The target is an anti-sigma factor antagonist. Its binding site is a mostly helical surface where hydrophobic side chains lie among serines and charged residues.

Target sequence: MIVRPRNEATPRSGRNAMDMTTERKDGVLAASIGGRIDGTNSAEFEQAIRTAVQDDDRAVIVDLEQLSYISSAGLRAVLLTAKYLSNQGAKFALCSLTGPIREVFEVSGFDKIIAIHGSRADALADVTA

Starting minibinder, 67 residues: PPGLSPEEREKFIQELAKEMVKVVREEKGDSKEAIEEFLKKFDGASDEFKEAVLKQAAKERRERAAQ

Predicted complex (target, then binder):
């Protein structure tokens, strides 16, 4: 699991690797997630977000444009992250889901309990309103 | 890639239900009351998911009682 800033290359395991890059501006942390989230790395996803967020961040946006796969364990990790941030008083939104990824959320109905936007710009507008 | 087949959708929901029962069991145990309390927190989730969680938890309780 790699969190910004990246000073060293970290070896990635196989085709199940996930990467994360972050940006922060005006108390909003934006995390771009690429690759896959599954049972082998879902705890790492949760920990990476917790490590990246600062006490004075008011919102977190997770951009899934580059995500190709999410398992049930991955969806659980996203939901627990949303709950964690809510308990911290921070807003949380997802954005840029591809069709297959969006379908995973829609099958469970979790798209009705987690804010999802078509673009990072829309997510940013939502969480800073 | 193409959307989920009906079999893939059902398998995904069943796997997700197993994940959520584990969460509840580790936090509060998996009694019917604990599961129902958990599901109230996810009121927006689909009926298919909620039913799968209830059925999975009941199945696990029956399996423990039969041992």
């Amino acid at each position: 699991m790699i969190v910004r800033p990246r000073n060293e290359a970290t070896p990635r395991s196989g085709r199940n690797a996930m990467d994360m890059t972050t940006e922060r501006k005006d108390g909003v942390l934006a995390a771009s997630i690429g690759g896959r989230i599954d049972g082998t790395n879902s705890a790492e996803f949760e920990q990476a977000i917790r490590t990246a967020v600062q006490d004075d961040d008011r919102a977190v946006i997770v951009d899934l444009e580059q995500l190709s796969y999410i398992s049930s364990a991955g969806l659980r990790a996203v939901l627990l992250t949303a709950k964690y941030l809510s308990n911290q008083g921070a807003k949380f939104a997802l954005c840029s889901l591809t069709g297959p990824i969006r379908e995973v959320f829609e099958v469970s109905g979790f798209d009705k309990i987690i804010a999802i936007h078509g673009s990072r710009a829309d997510a940013l507008a939502d969480v800073t309103a | 890639p193409p959307g989920l087949s009906p079999e893939e959708r059902e398998k995904f929901i069943q796997e997700l239900a197993k994940e959520m029962v584990k969460v509840v069991r580790e936090e509060k145990g998996d009694s019917k009351e604990a599961i129902e309390e958990f599901l109230k927190k996810f009121d927006g989730a689909s009926d298919e998911f909620k039913e799968a969680v209830l059925k999975q938890a009941a199945k696990e309780r029956r399996e423990r009682a039969a041992q």

All structures and binding outcomes here are computed, and none comes from an experiment. Each design makes one or more swaps in the parent, the best binder so far.

## Design 1: position 15

Glu15, on the binder's first helix, only grazes the target's Ser72. Swapping it to Val is predicted to weaken binding, so the parent stays. Val15 rests against Ser72, but the binder's Glu19 loses its packing on target Ser72 and Ala73, which may outweigh the gain.

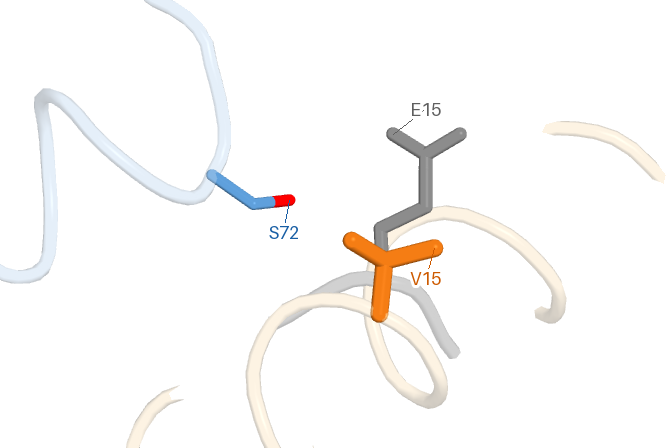
Glu15 to Val beside target Ser72, with the old side chain gray, the new one orange and target residues blue. In every panel, a dashed line is a polar contact in that particular model; the text counts only contacts that most of the models share.

## Design 2: positions 12 and 45

Phe12 to Ser changes a first-helix residue lying against target Ser71, Ser72, Leu75 and Val104, while Ala45 to Glu changes a loop residue touching target Phe110. The pair is predicted to be severely damaging and is dropped. No reliable binding arrangement emerges, plausibly because both swaps bring polar groups to hydrophobic surfaces.

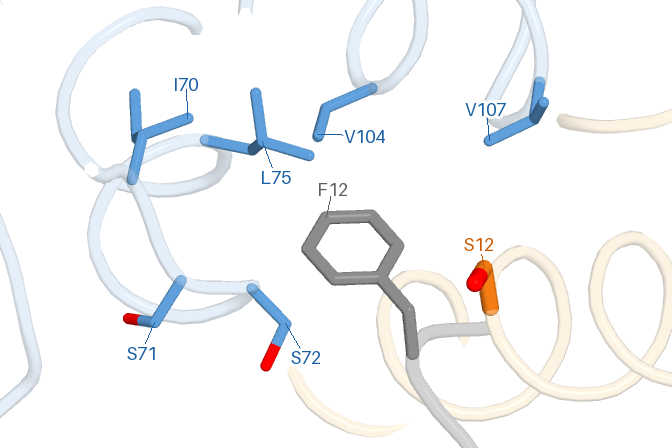
Phe12 to Ser, with target Ser71, Ser72, Leu75 and Val104.

## Design 3: positions 13 and 20

Ile13 to Met and Met20 to Gln alter first-helix residues that touch target Val107 and Arg76, respectively. This design greatly underperforms the parent in silico. Its placement is uncertain, so contacts cannot tell us which swap is responsible.

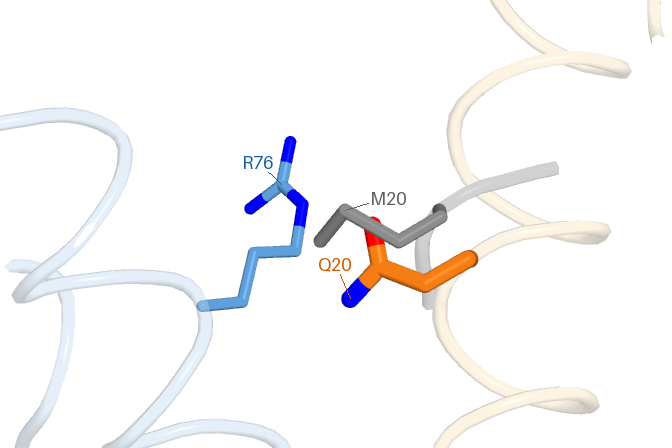
Met20 to Gln near target Arg76.

## Design 4: positions 41 and 46

Lys41 to Leu changes a second-helix residue with no consistent target contact. Ser46 to Thr changes a loop residue whose backbone hydrogen-bonds to that of target Ser108. The swaps are predicted to be tolerated, without earning adoption. Leu41 brushes target Lys83, and binder Lys22 nears the like-charged target Arg76. Thr46 leans on Ser108 and keeps the bond, probably because it needs only backbone atoms.

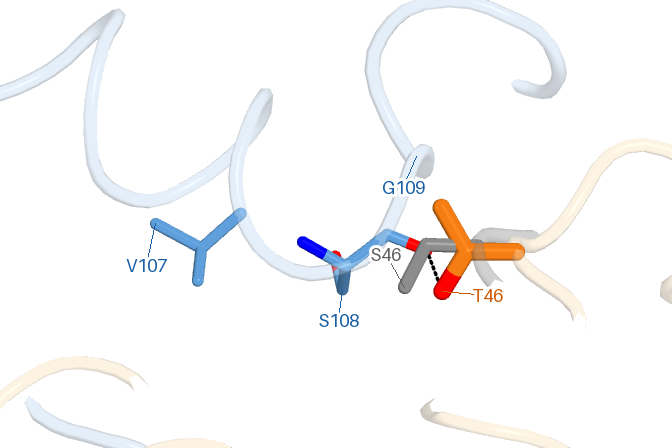
Ser46 to Thr alongside target Val107, Ser108 and Gly109.

## Design 5: positions 12 and 46

Phe12 to Arg replaces the ring against target Leu75 and Val104, and Ser46 to Asn alters the residue bonded to target Ser108. The modelled interaction gets much weaker, with no dependable placement, and neither swap is kept. Burying arginine's charge would likely be costly, though Asn46 may contribute.

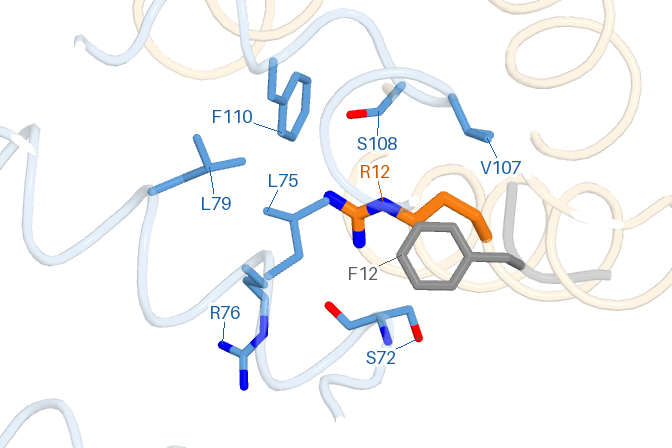
Phe12 to Arg, overlaid on the parent's pose, with target Ser72, Leu75, Val107 and Phe110.

## Design 6: position 1

Pro1 to Met changes the binder's first residue, which touches target Pro100. Predicted binding is essentially unchanged, and the parent stands. Met1 meets the same proline, while binder Glu19 slips off target Ser72. The terminus appears undemanding.

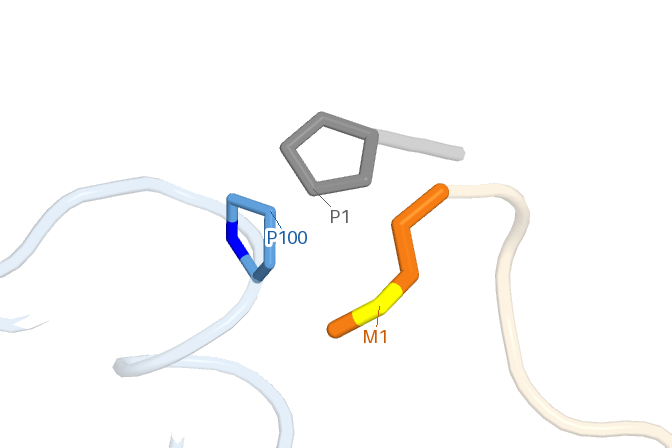
Pro1 to Met next to target Pro100.

## Design 7: position 16

Leu16, midway along the first helix, nestles against target Ser72, Leu75 and Phe110. Swapping it to Lys is predicted to weaken binding sharply, so Leu16 stays. The binder can no longer be placed reliably. Lysine's charged tip would probably have to shed water without finding an opposite charge among these neighbours.

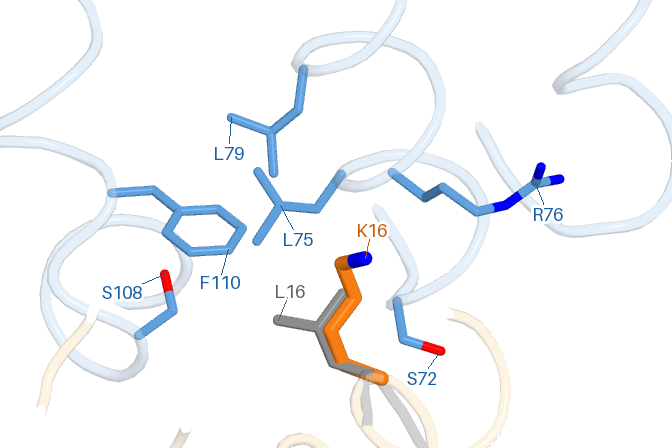
Leu16 to Lys, overlaid on the parent's pose, with target Ser72, Leu75 and Phe110.

## Design 8: positions 4 and 44

Both Leu4 to Ile and Gly44 to Trp fall in loops. Leu4 contacts target Glu103 and hydrogen-bonds to it through its backbone, while Gly44 skims target Gly109, Lys112 and Ile113. In silico the design underperforms badly and is discarded. No convincing complex forms. Tryptophan's rigid bulk may not fit, or isoleucine's branching may disturb the backbone.

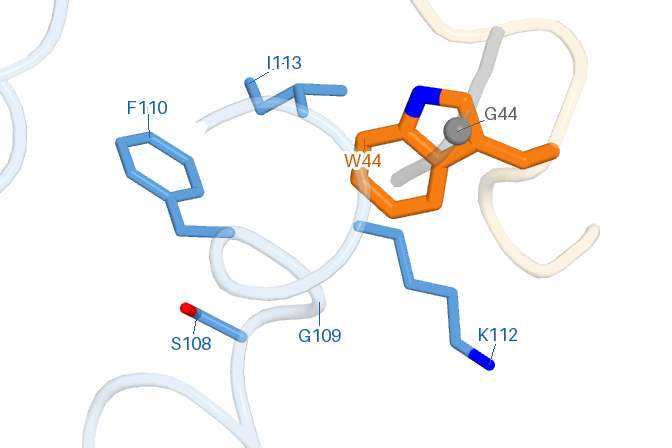
Gly44 to Trp near target Gly109, Lys112 and Ile113.

## Design 9: positions 12 and 42

Phe12 to Val removes the ring against target Leu75 and Val104, and Phe42 to Leu removes a loop ring against target Phe110 and Ile113. Together they are predicted to be damaging and are set aside. Val12 touches target Val107 instead of Leu75 and Val104, and Leu42 trades Phe110 for target Leu79. New backbone hydrogen bonds to target Ser72 and Glu103 apparently cannot replace the lost aromatic packing.

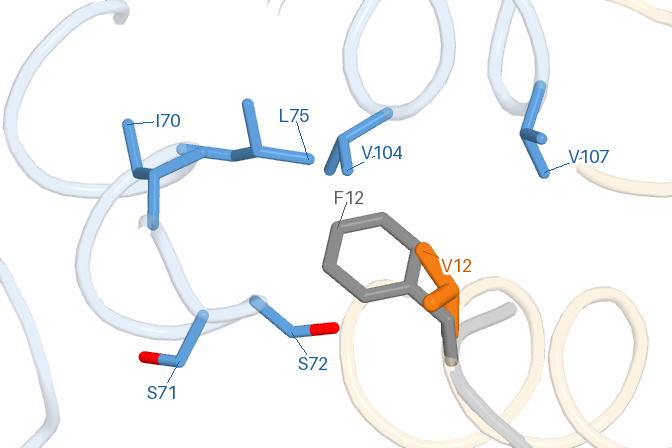
Phe12 to Val, with target Ser72, Leu75, Val104 and Val107.

## Design 10: position 19

Glu19 to Gln neutralizes a first-helix residue that touches target Ser72 and Ala73 and forms a salt bridge with target Arg76. The swap is predicted to be tolerated, but the parent is retained. Gln19 still lies against Ala73 and Arg76 without the bridge, suggesting that the charge pairing adds little.

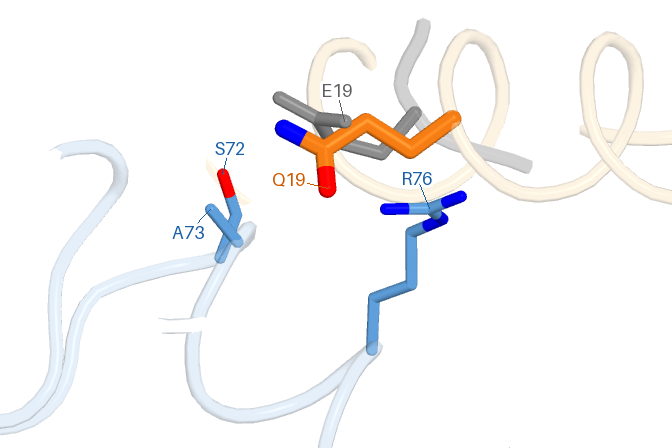
Glu19 to Gln beside target Ser72, Ala73 and Arg76.

## Design 11: positions 13 and 44

Ile13 to Leu reshapes the side chain on target Val107, and Gly44 to Lys adds one where the loop skims target Gly109, Lys112 and Ile113. The pair is predicted to strengthen binding, and this design becomes the parent. Leu13 reaches target Ser108 as well as Val107, while Lys44 makes only light contact. Binder Phe49 also meets Ser108, and the backbones of Phe12 and Leu16 hydrogen-bond to target Ser72. The helix may seat better, though neither swap can be credited alone.

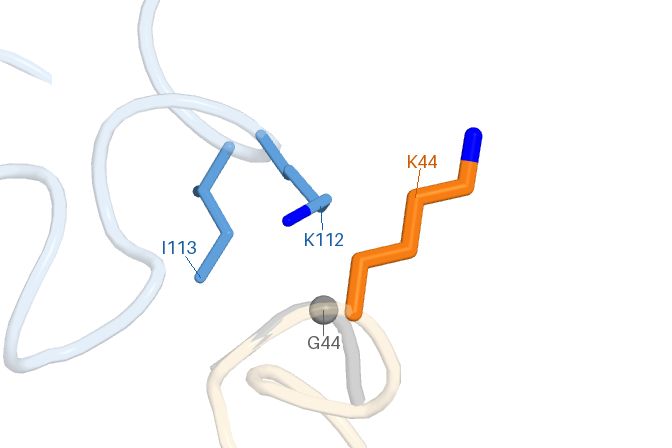
Gly44 to Lys near target Lys112 and Ile113.

## Design 12: position 45

Ala45 to Phe enlarges the loop residue touching target Phe110. The modelled interaction gets much stronger, and the swap is carried forward. Phe45 spans target Phe110 and Ile113, probably covering hydrophobic surface that a methyl group leaves open. Elsewhere in the binder, Met20 reaches Phe110 and Glu26 forms a salt bridge with target Arg76, while Ser46 loses a hydrogen bond to the backbone of target Ser108.

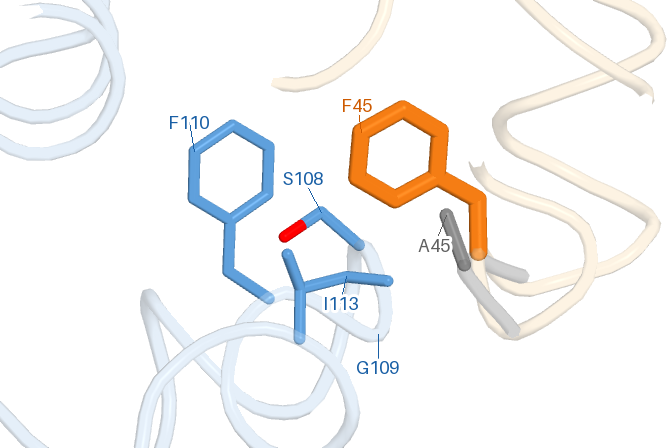
Ala45 to Phe, with target Phe110 and Ile113.

## Design 13: positions 1, 15 and 49

This design combines Pro1 to Ser, Glu15 to Asp and Phe49 to Leu. In the parent, Pro1 has no lasting contact, Glu15 grazes target Ser72, and Phe49, on the third helix, rests on target Ser108 and Phe110. The combination is predicted to be advantageous and becomes the parent. Each new residue mirrors its predecessor's contacts, and binder Leu13 loses Ser108, so the contacts leave the gain unexplained.

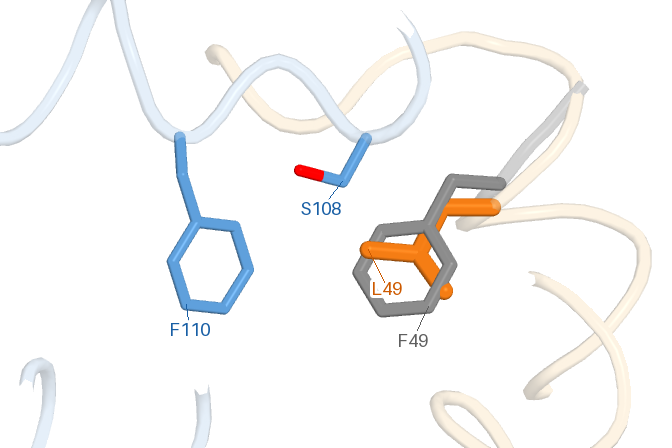
Phe49 to Leu beside target Ser108 and Phe110.

## Design 14: positions 19, 27 and 45

Glu19 to Val and Glu27 to Gln replace first-helix acids paired with target Arg76 and Lys83, respectively. Phe45 to Tyr adds a hydroxyl to the ring on target Phe110 and Ile113. Predicted binding falls steeply, so the parent remains. No trustworthy placement is found, and lost salt bridges, a buried hydroxyl or both could be responsible.

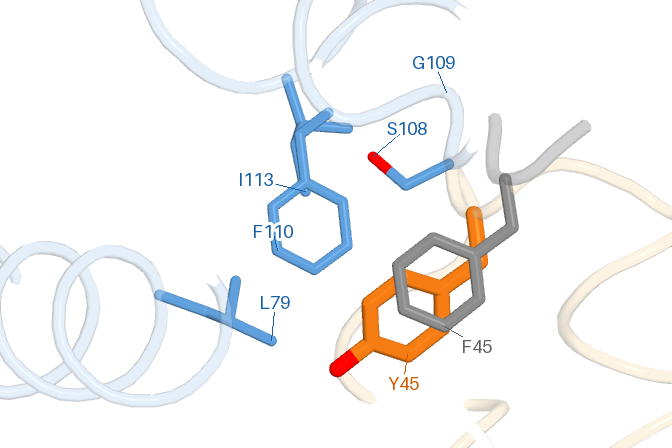
Phe45 to Tyr, with target Leu79, Phe110 and Ile113.

## Design 15: positions 12, 13 and 15

Phe12 to Val, Leu13 to Ile and Asp15 to Lys cluster on the first helix. Phe12 covers target Leu75 and Val104, Leu13 touches target Val107, and Asp15 brushes target Ser72. The set is predicted to be highly damaging and is not kept. The binder sits differently, with none of the new residues in consistent contact. Losing the Phe12 ring is a plausible cause, though not an isolated one.

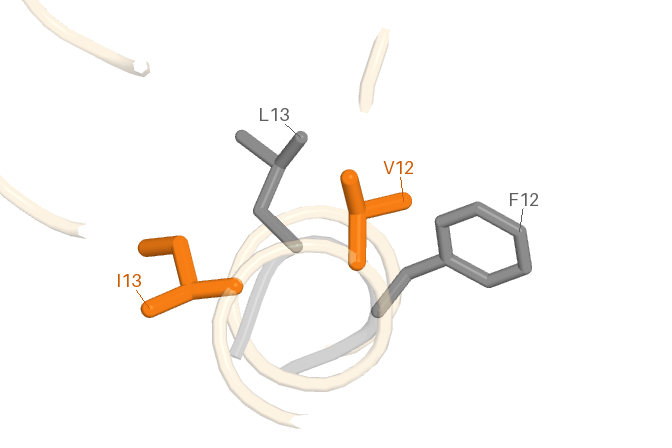
Phe12 to Val and Leu13 to Ile, with the parent overlaid on the new pose and no target residue near enough to draw.

## Design 16: positions 15 and 19

Asp15 to Tyr puts a ring at the light contact with target Ser72, and Glu19 to Asn shortens and neutralizes the partner of target Arg76. The design underperforms by a wide margin in silico and is dropped. Its position on the target is unresolved. Since Gln19 is tolerated, tyrosine's bulk, asparagine's shorter reach or the loss of both acids seems a likelier cause than the missing bridge alone.

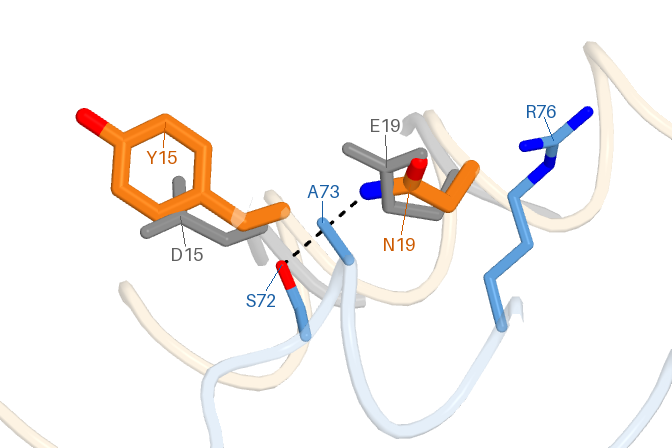
Glu19 to Asn and Asp15 to Tyr near target Ser72, Ala73 and Arg76.

## What the predictions favor

Design 13 is the best overall, with a confidently modelled interface and much stronger predicted binding than the start. It carries Ser1, Leu13, Asp15, Lys44, Phe45 and Leu49.

Final sequence: SPGLSPEEREKFLQDLAKEMVKVVREEKGDSKEAIEEFLKKFDKFSDELKEAVLKQAAKERRERAAQ

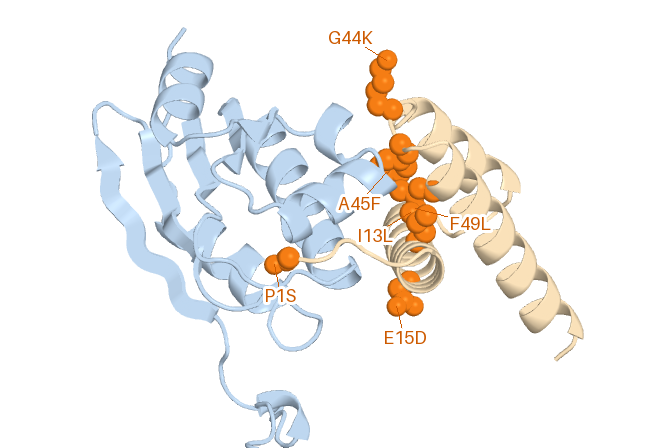
The final complex, with the target pale blue, the binder pale orange and side chains that differ from the start as orange spheres.

The predictions favor hydrophobic coverage from two parts of the binder. On the first helix, Phe12, Leu13 and Leu16 cover target Leu75, Val104, Val107 and Phe110, with Met20 and Val23 extending to target Leu79 and Leu80. From the loop and third helix, Phe42, Phe45 and Leu49 surround target Phe110 and Ile113. Phenylalanine at position 45 is the only gain traced to a single swap.

Around this core, binder positions 4 and 46 supply backbone hydrogen bonds, with Ser or Thr accepted at 46. Position 19 accepts Glu or Gln against target Arg76, position 15 seems to prefer an acid, and position 1 is permissive.

The predictions argue most directly against lysine at position 16 and valine at 15. They also disfavor every design that replaces Phe12 or adds a polar group at 45, although those swaps always come with others.